The target is a BLUF domain-containing protein from Rhodobacterales.

Target sequence: MPLLQLIYASRPFGFDAGTLLDILFKARATNAAADVTGCLICRDDLYLQLLEGPAENVQRIYDKITHDDRHVEVTQLVNKPVSERMFGAWAMRDDPVQTWMWTRAEVDCGAVNSASEDDVLQIFRRLAAQPQENS

Starting minibinder: SMSREEKKEFLLADLRYVYRDLKIYFRQMAEEDGDEEEYERMMKQLEKKYEKLEAEIENGVFEEYLAFLN

A model of the two together, with the target as the first chain:
Amino acid sequence: MPLLQLIYASRPFGFDAGTLLDILFKARATNAAADVTGCLICRDDLYLQLLEGPAENVQRIYDKITHDDRHVEVTQLVNKPVSERMFGAWAMRDDPVQTWMWTRAEVDCGAVNSASEDDVLQIFRRLAAQPQENS
Amino acid sequence: SMSREEKKEFLLADLRYVYRDLKIYFRQMAEEDGDEEEYERMMKQLEKKYEKLEAEIENGVFEEYLAFLN
Repeated sequence: MPLLQLIYASRPFGFDAGTLLDILFKARATNAAADVTGCLICRDDLYLQLLEGPAENVQRIYDKITHDDRHVEVTQLVNKPVSERMFGAWAMRDDPVQTWMWTRAEVDCGAVNSASEDDVLQIFRRLAAQPQENS
Repeated sequence: SMSREEKKEFLLADLRYVYRDLKIYFRQMAEEDGDEEEYERMMKQLEKKYEKLEAEIENGVFEEYLAFLN
């Protein structure tokens, strides 16, 4: 079955803890049903997400994401077929902001738009390599 | 296939899981930042949304969440 890997960035519109719960809960339900895995990074200045799964499902989910009014400046960074997943089935949890990512100042100055695909993939490879808290 | 009641129970359980996970996340942030007031503010925001989502699921308003659960 062909797998698609899609990574996008966006800027939150109206970020708070309640908005984060709403996003994470709804994404988990939708993505689990569609056999889509990945990782969402939530910051008050940046959403950065990797989606992996059946190509048709990943594209459908991304189309809905681009029309969501809780963020703006949605930018697709990676869109390529892959032979295996980087994340397991429930890796669509938010991960804490890490100091090894772009700073707020760098994002404000356009780091996301200047990033290479490899730069973006390395961010997620670091997350995938971290031990996950069992829940 | 799951019944409507089974889907409701699944969504409520999943909502509780995400809520618990976010409480842990914000607790860790508050400990790193040393900011208990910010933690309390975030927890109030979180609880308010949790109650709203819980009520929506209890009342059967979750078709949007089930669009991909055919």

All structures and binding changes here were predicted by computer, not measured in the lab.

The first design combined Y25H, M42S, L46Q and L53A. The binder's Tyr25 had grazed target Cys42, Asp94 and Asp95, while Met42, Leu46 and Leu53, on its second helix, covered target Ala17 and Leu21 between them. The changes were predicted to compromise affinity severely, and the starting sequence remained the reference. No reliable bound arrangement emerged, perhaps because that helix had lost much of its nonpolar surface.

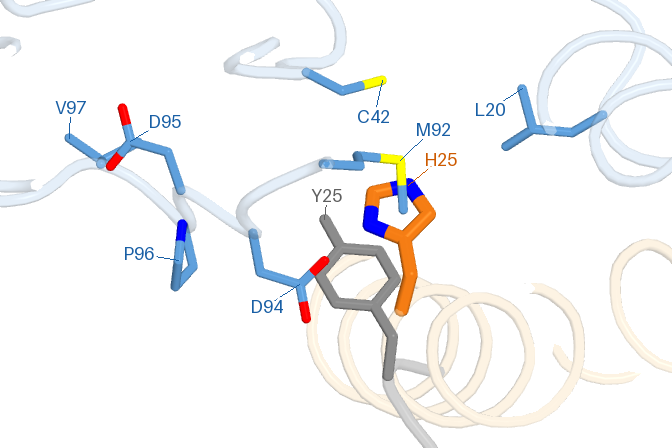
Y25H near target Cys42, Asp94 and Asp95, with the old side chain gray, the new one orange and target residues blue. Dashes in these pictures mark polar contacts in a single prediction; the text follows the consensus of the predictions, so the two can differ.

Next came D14F, Y17Q, V18S and Y25H, all on the first helix. Binder Asp14, Tyr17 and Val18 had met target Arg28, Asp14 through a salt bridge, and Tyr25 lay near target Asp94. After these changes, the binder was predicted to bind tighter, and this design became the reference. Phe14 spread over target Phe25, Arg28, Ala29 and Ala32, Gln17 stayed against target Arg28, and His25 hydrogen-bonded to target Asp94. Target Arg28 also gained a hydrogen bond from binder Ser18 and a salt bridge with binder Asp21. Added packing and rearranged polar contacts may both have helped.

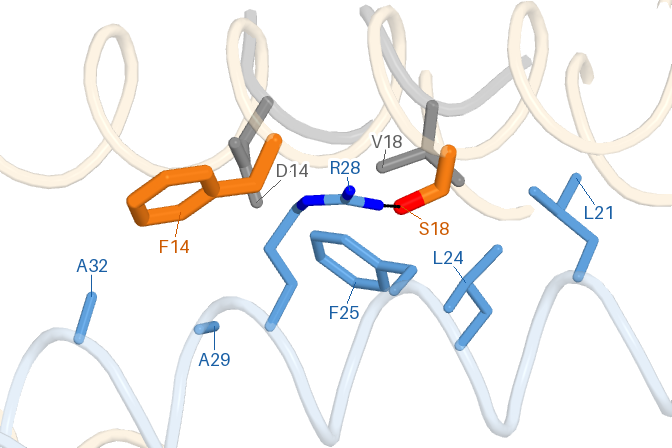
V18S and D14F beside target Leu24, Phe25, Arg28 and Ala32.

F14D, D21Q, F26T and E64Y followed. Binder Phe14 and Asp21 had engaged target Arg28, Phe26 touched target Ala17 and Leu20, and Glu64 had no lasting contact. Carrying these changes, the binder was expected to attach about as firmly, so the reference stood. Thr26 and Tyr64 made no stable contact, but Asp14 hydrogen-bonded to the backbone of target Ala29, and Gln21 to target Arg28. Phe14 alone therefore seemed unlikely to explain the earlier gain.

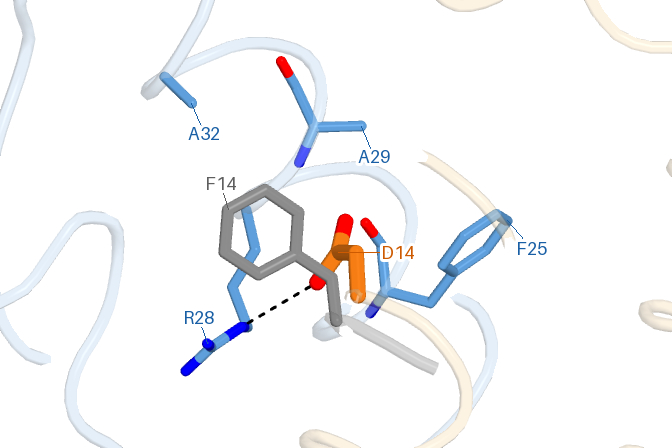
F14D beside target Phe25, Arg28 and Ala29.

Consider L11I with M42L, where binder Leu11 had rested on target Phe25 and Met42 had brushed target Ala17. The pair tended to leave predicted binding alone and was not kept. Ile11 and Leu42 packed on those same partners, as suited such conservative swaps.

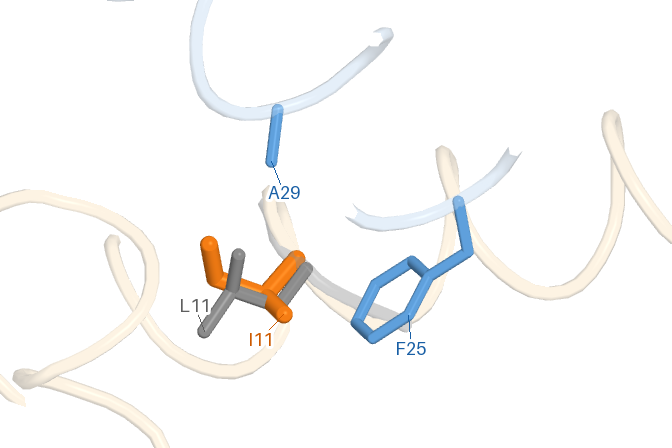
L11I near target Phe25 and Ala29.

L15E and Q17D introduced acids where binder Leu15 had touched target Leu21 and Phe25, and Gln17 had touched target Arg28. In this variant, the modelled interaction was preserved, and the reference stayed. Glu15 kept only the Phe25 contact, and Asp17 hardly reached Arg28. A new salt bridge between binder Lys49 and target Asp22 may have offset the lost packing.

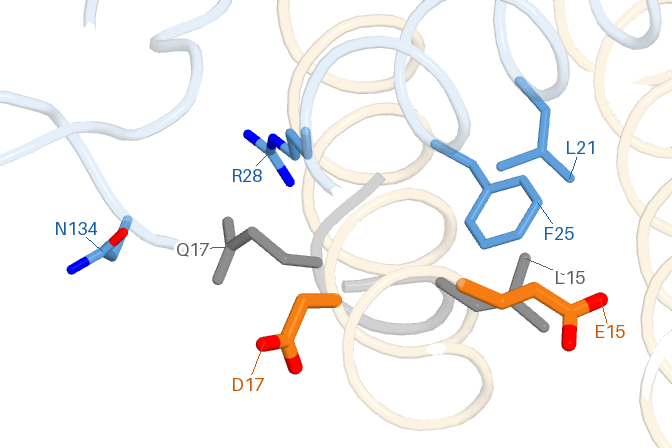
L15E and Q17D near target Leu21, Phe25 and Arg28.

Another design made I24V, E64D, Y65W and F68H. Binder Ile24 had skimmed target Asp94 and Glu64 lay clear of the target. On the third helix, Tyr65 met target Phe25 and Lys26, and Phe68 met target Thr30 and Arg60. Following these changes, the complex showed essentially unchanged predicted binding, and none was retained. Trp65 lay on target Lys26 and Ala29 while His68 disengaged, suggesting a forgiving edge of the interface.

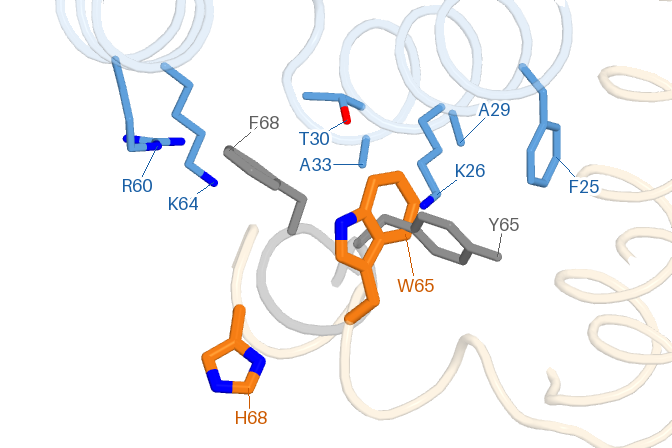
Y65W and F68H near target Phe25, Lys26, Ala29 and Thr30.

Q17D returned alongside Q45N. Binder Gln17 had leaned on target Arg28, and Gln45 had hydrogen-bonded to the backbone of target Ala17. The changes spared computed affinity and were not adopted. Asp17 still touched Arg28, and Asn45 bonded to the backbone of target Ala17 and Gly18, so the shorter amide apparently did the same job.

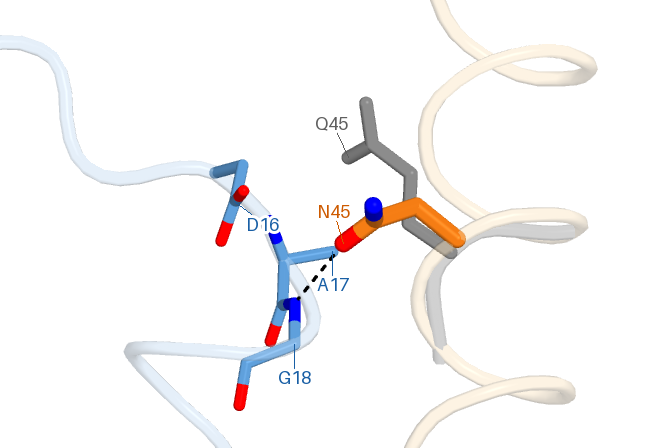
Q45N beside target Asp16, Ala17 and Gly18.

L15F and L69K replaced binder leucines that had touched target Leu21 and Phe25, and target Ala33, respectively. Afterward, the binder was expected to bind far more loosely, and both were dropped. Phe15 kept its partners, but binder Phe14 lost target Phe25, and Lys69 scarcely reached Ala33. The new ring may have crowded its neighbor, though the lysine could also have contributed.

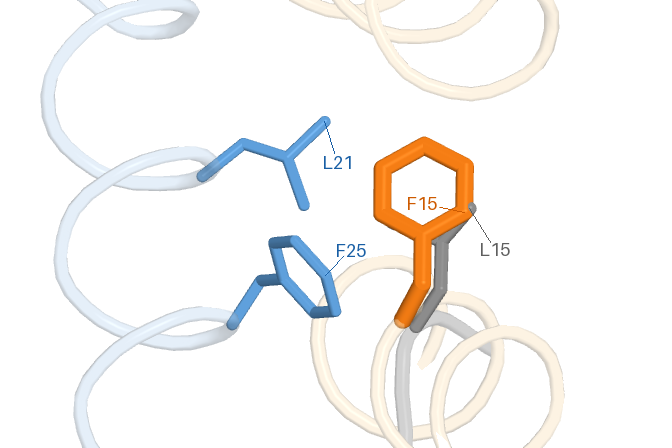
L15F against target Leu21 and Phe25.

H25L came with L69F. Binder His25 had touched target Met92 and hydrogen-bonded to target Asp94, while Leu69 sat on target Ala33. With both changes, the binder was predicted to attach with similar firmness, leaving the reference in place. Phe69 only grazed Ala33. Leu25 kept the Met92 contact and bonded to Asp94 through its own backbone, which may have made the histidine ring dispensable.

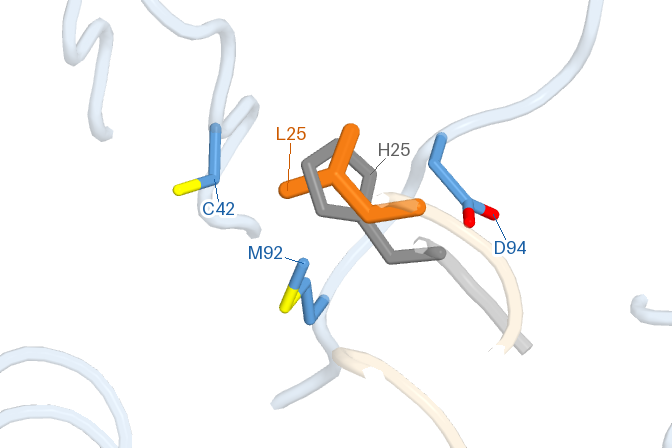
H25L near target Cys42, Met92 and Asp94.

Take F10A with K49R. Binder Phe10 had lightly touched target Ala29 and Ala32, and Lys49 had lain on target Gly18 and Leu21. Together they tended to improve predicted binding and became part of the reference. Ala10 made no lasting contact, whereas Arg49 kept the packing and added a salt bridge to target Asp22. Arginine's broad charged group plausibly suited this site, although Lys49 had formed that bridge in an earlier design without a net gain, and neither change was tested alone.

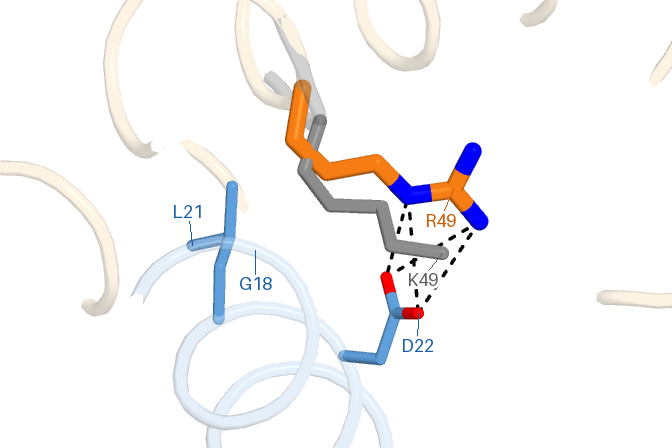
K49R beside target Gly18, Leu21 and Asp22.

D21N and Q45E altered charges at binder Asp21, which had paired with target Arg28, and Gln45, which had bonded to the backbone of target Ala17. In this variant, the modelled interaction was weakened, so it was set aside. Asn21 turned to target Asp94, and Glu45 kept its backbone bond but sat close to target Asp16. Since a design containing D21Q had been tolerated, repulsion between these acids was a plausible cause, perhaps compounded by losing the Arg28 contact.

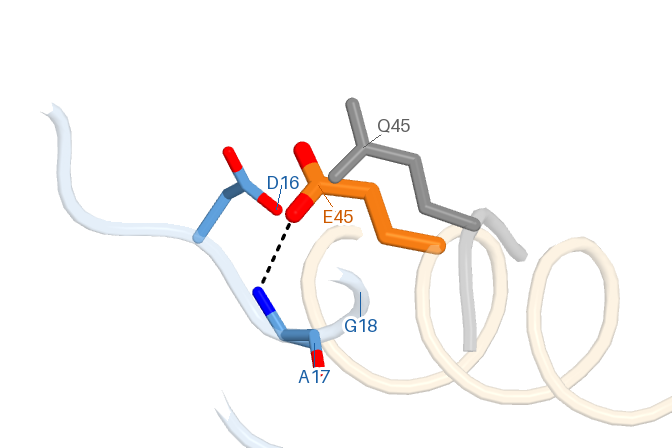
Q45E near target Asp16, Ala17 and Gly18.

The next design joined L22E, L46F, I57F and L69M. Binder Leu22 had nestled among target Leu20, Leu21, Leu24 and Met92. Leu46 touched target Leu21, Ile57 touched target Phe25, and Leu69 skimmed target Ala29 and Ala33. Following these changes, the complex showed badly impaired predicted binding, and the reference held. The binder had no dependable placement. Burying a charge among leucines was probably costly, and the added rings may have fitted poorly too.

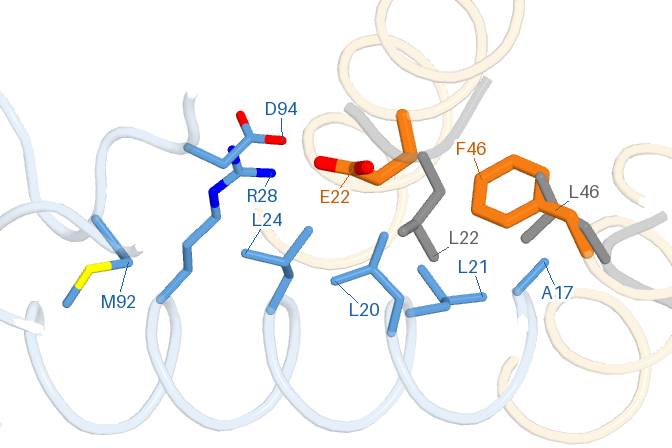
L22E and L46F near target Ala17, Leu20, Leu21 and Leu24.

Q28R and M42N changed binder residues that had rested on target Asp94 and Ala17, respectively. They were predicted to spare affinity and were not kept. Arg28 of the binder formed a salt bridge with Asp94, while Asn42 nearly lost Ala17. The effects may have cancelled, or each may have been small.

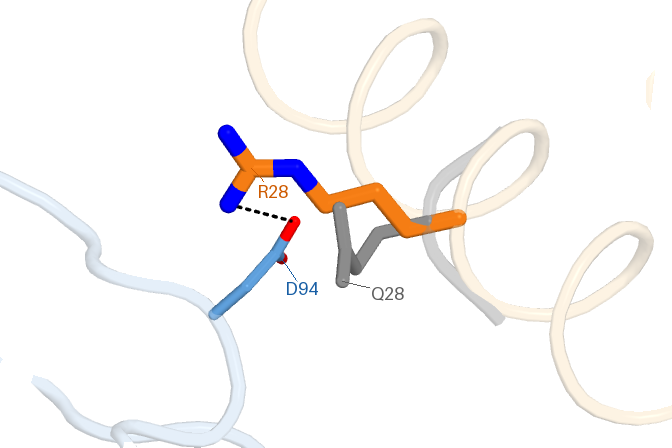
Q28R beside target Asp94.

L11F, F14L, Q17F and Y65M were then combined. Binder Leu11, Phe14 and Tyr65 had all touched target Phe25, and Gln17 had touched target Arg28. After these changes, the binder was predicted to bind much more loosely, and all were discarded. Phe11, Leu14 and Met65 still reached Phe25, Phe17 barely met Arg28, and binder Ser18 lost a hydrogen bond to the target backbone. These modest shifts did not clearly explain so large a drop.

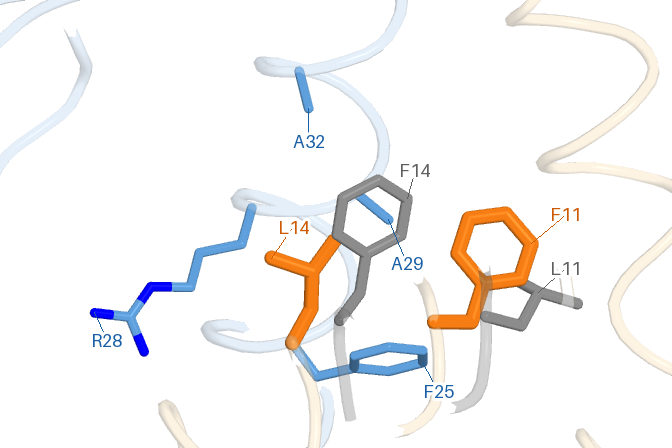
F14L and L11F around target Phe25, Arg28 and Ala29.

M42W and Y50F changed the second helix, where binder Met42 had touched target Ala17 and Tyr50 had touched target Leu21. Carrying both, the binder was expected to attach more firmly, and this became the reference. Trp42 packed on Ala17, Phe50 only brushed Leu21, and binder His25 gained target Asp95 and Pro96. Tryptophan may have covered the small alanine better than leucine or asparagine had, but its effect was not isolated.

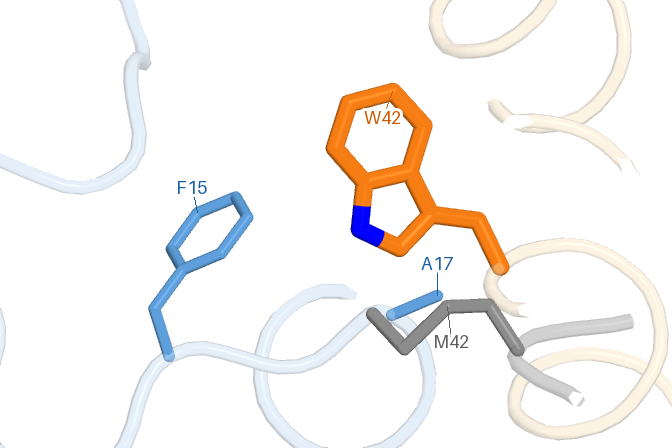
M42W near target Phe15 and Ala17.

Now consider Q28L with F50L. Binder Gln28 had come to rest on target Pro96, and Phe50 was just within reach of target Leu21. The pair tended to leave computed binding alone and was not adopted. Each leucine reproduced its predecessor's contact, suggesting that neither site demanded a particular side chain.

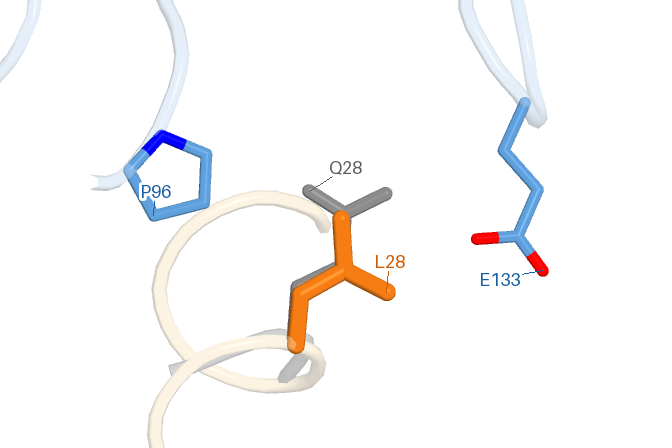
Q28L near target Pro96 and Glu133.

S18M and Q45V replaced polar residues. Binder Ser18 had fitted against target Leu24 and Phe25 while bonding to target Arg28, and Gln45 had bonded to the backbone of target Ala17. In this variant, the modelled interaction was greatly weakened, and the reference stayed. No trustworthy complex was obtained. Neither new side chain could supply those hydrogen bonds, and methionine may have been too long for a site that had accepted valine and serine.

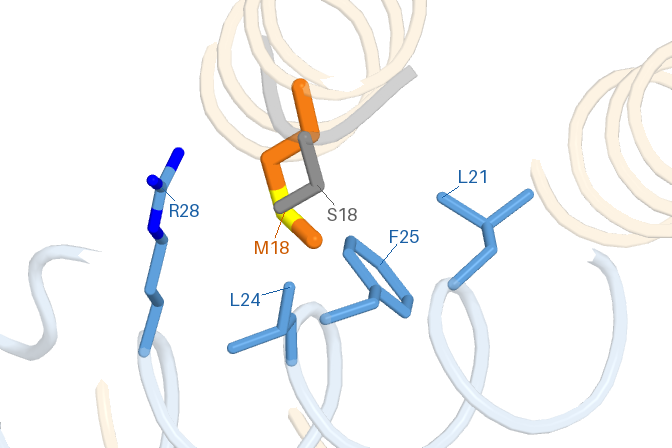
S18M among target Leu21, Leu24, Phe25 and Arg28.

Q17Y, H25W, E32L and Q45Y made up another design. Binder Gln17 had grazed target Arg28, and Glu32 the target loop from Val97 to Thr99. His25 had hydrogen-bonded to target Asp94, and Gln45 to the backbone of target Ala17. Following these changes, the complex showed sharply impaired predicted binding, and they were dropped. Tyr17 packed on target Arg28 and Leu32 on target Pro96, while Trp25 and Tyr45 kept some packing but lost the hydrogen bonds. Binder Phe26 and Met29 also left target Phe15, so the extra bulk may have unseated the first helix.

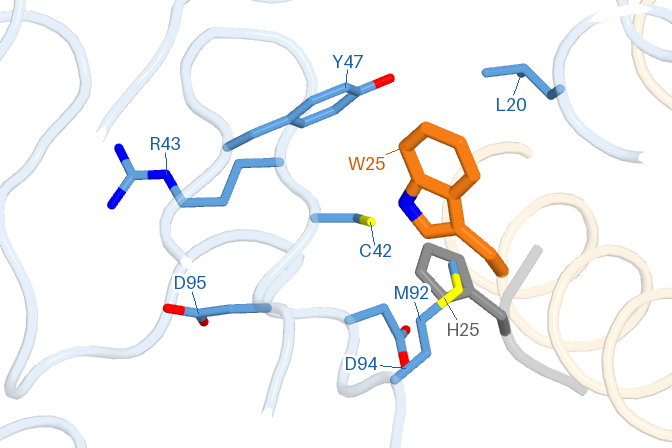
H25W near target Cys42, Met92 and Asp94.

The best design overall carried F10A, D14F, Y17Q, V18S, Y25H, M42W, K49R and Y50F. It was predicted to bind far better than the start, with a confidently modelled interface.

Final sequence: SMSREEKKEALLAFLRQSYRDLKIHFRQMAEEDGDEEEYERWMKQLEKRFEKLEAEIENGVFEEYLAFLN

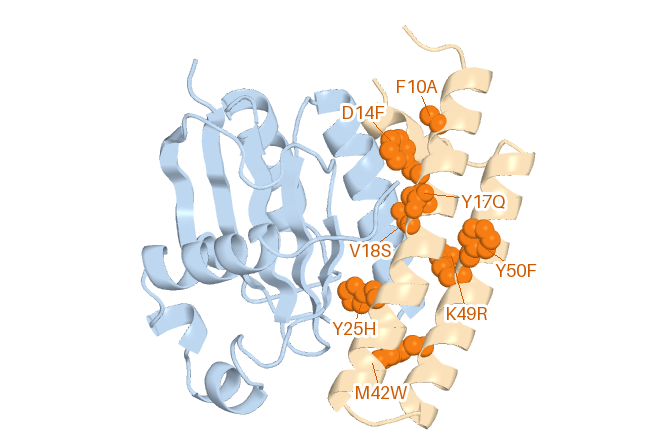
The whole final complex, with the target pale blue, the binder pale orange and side chains that differ from the start as orange spheres.

The predictions favored nonpolar coverage of the target helix bearing Ala17, Leu21, Leu24 and Phe25. On the binder, Leu22, Leu46, Leu53 and Ile57 supplied it, joined by Leu11, Phe14, Leu15 and Trp42. They also favored polar partners around that patch: a small Ser18 and acidic Asp21 for target Arg28, Arg49 for target Asp22, and an uncharged amide at position 45 for the backbone of target Ala17. His25 suited target Asp94, though leucine was tolerated, and binder positions 28, 64 and 68 appeared permissive.

The predictions disfavored designs that made the binder's leucines at 22, 46 and 53 polar, charged or small, placed an acid beside target Asp16, or removed the hydrogen bond from binder position 45. They also went against designs adding bulk at binder positions 11, 15, 18 or 25. Because every design combined changes, each preference remained an inference.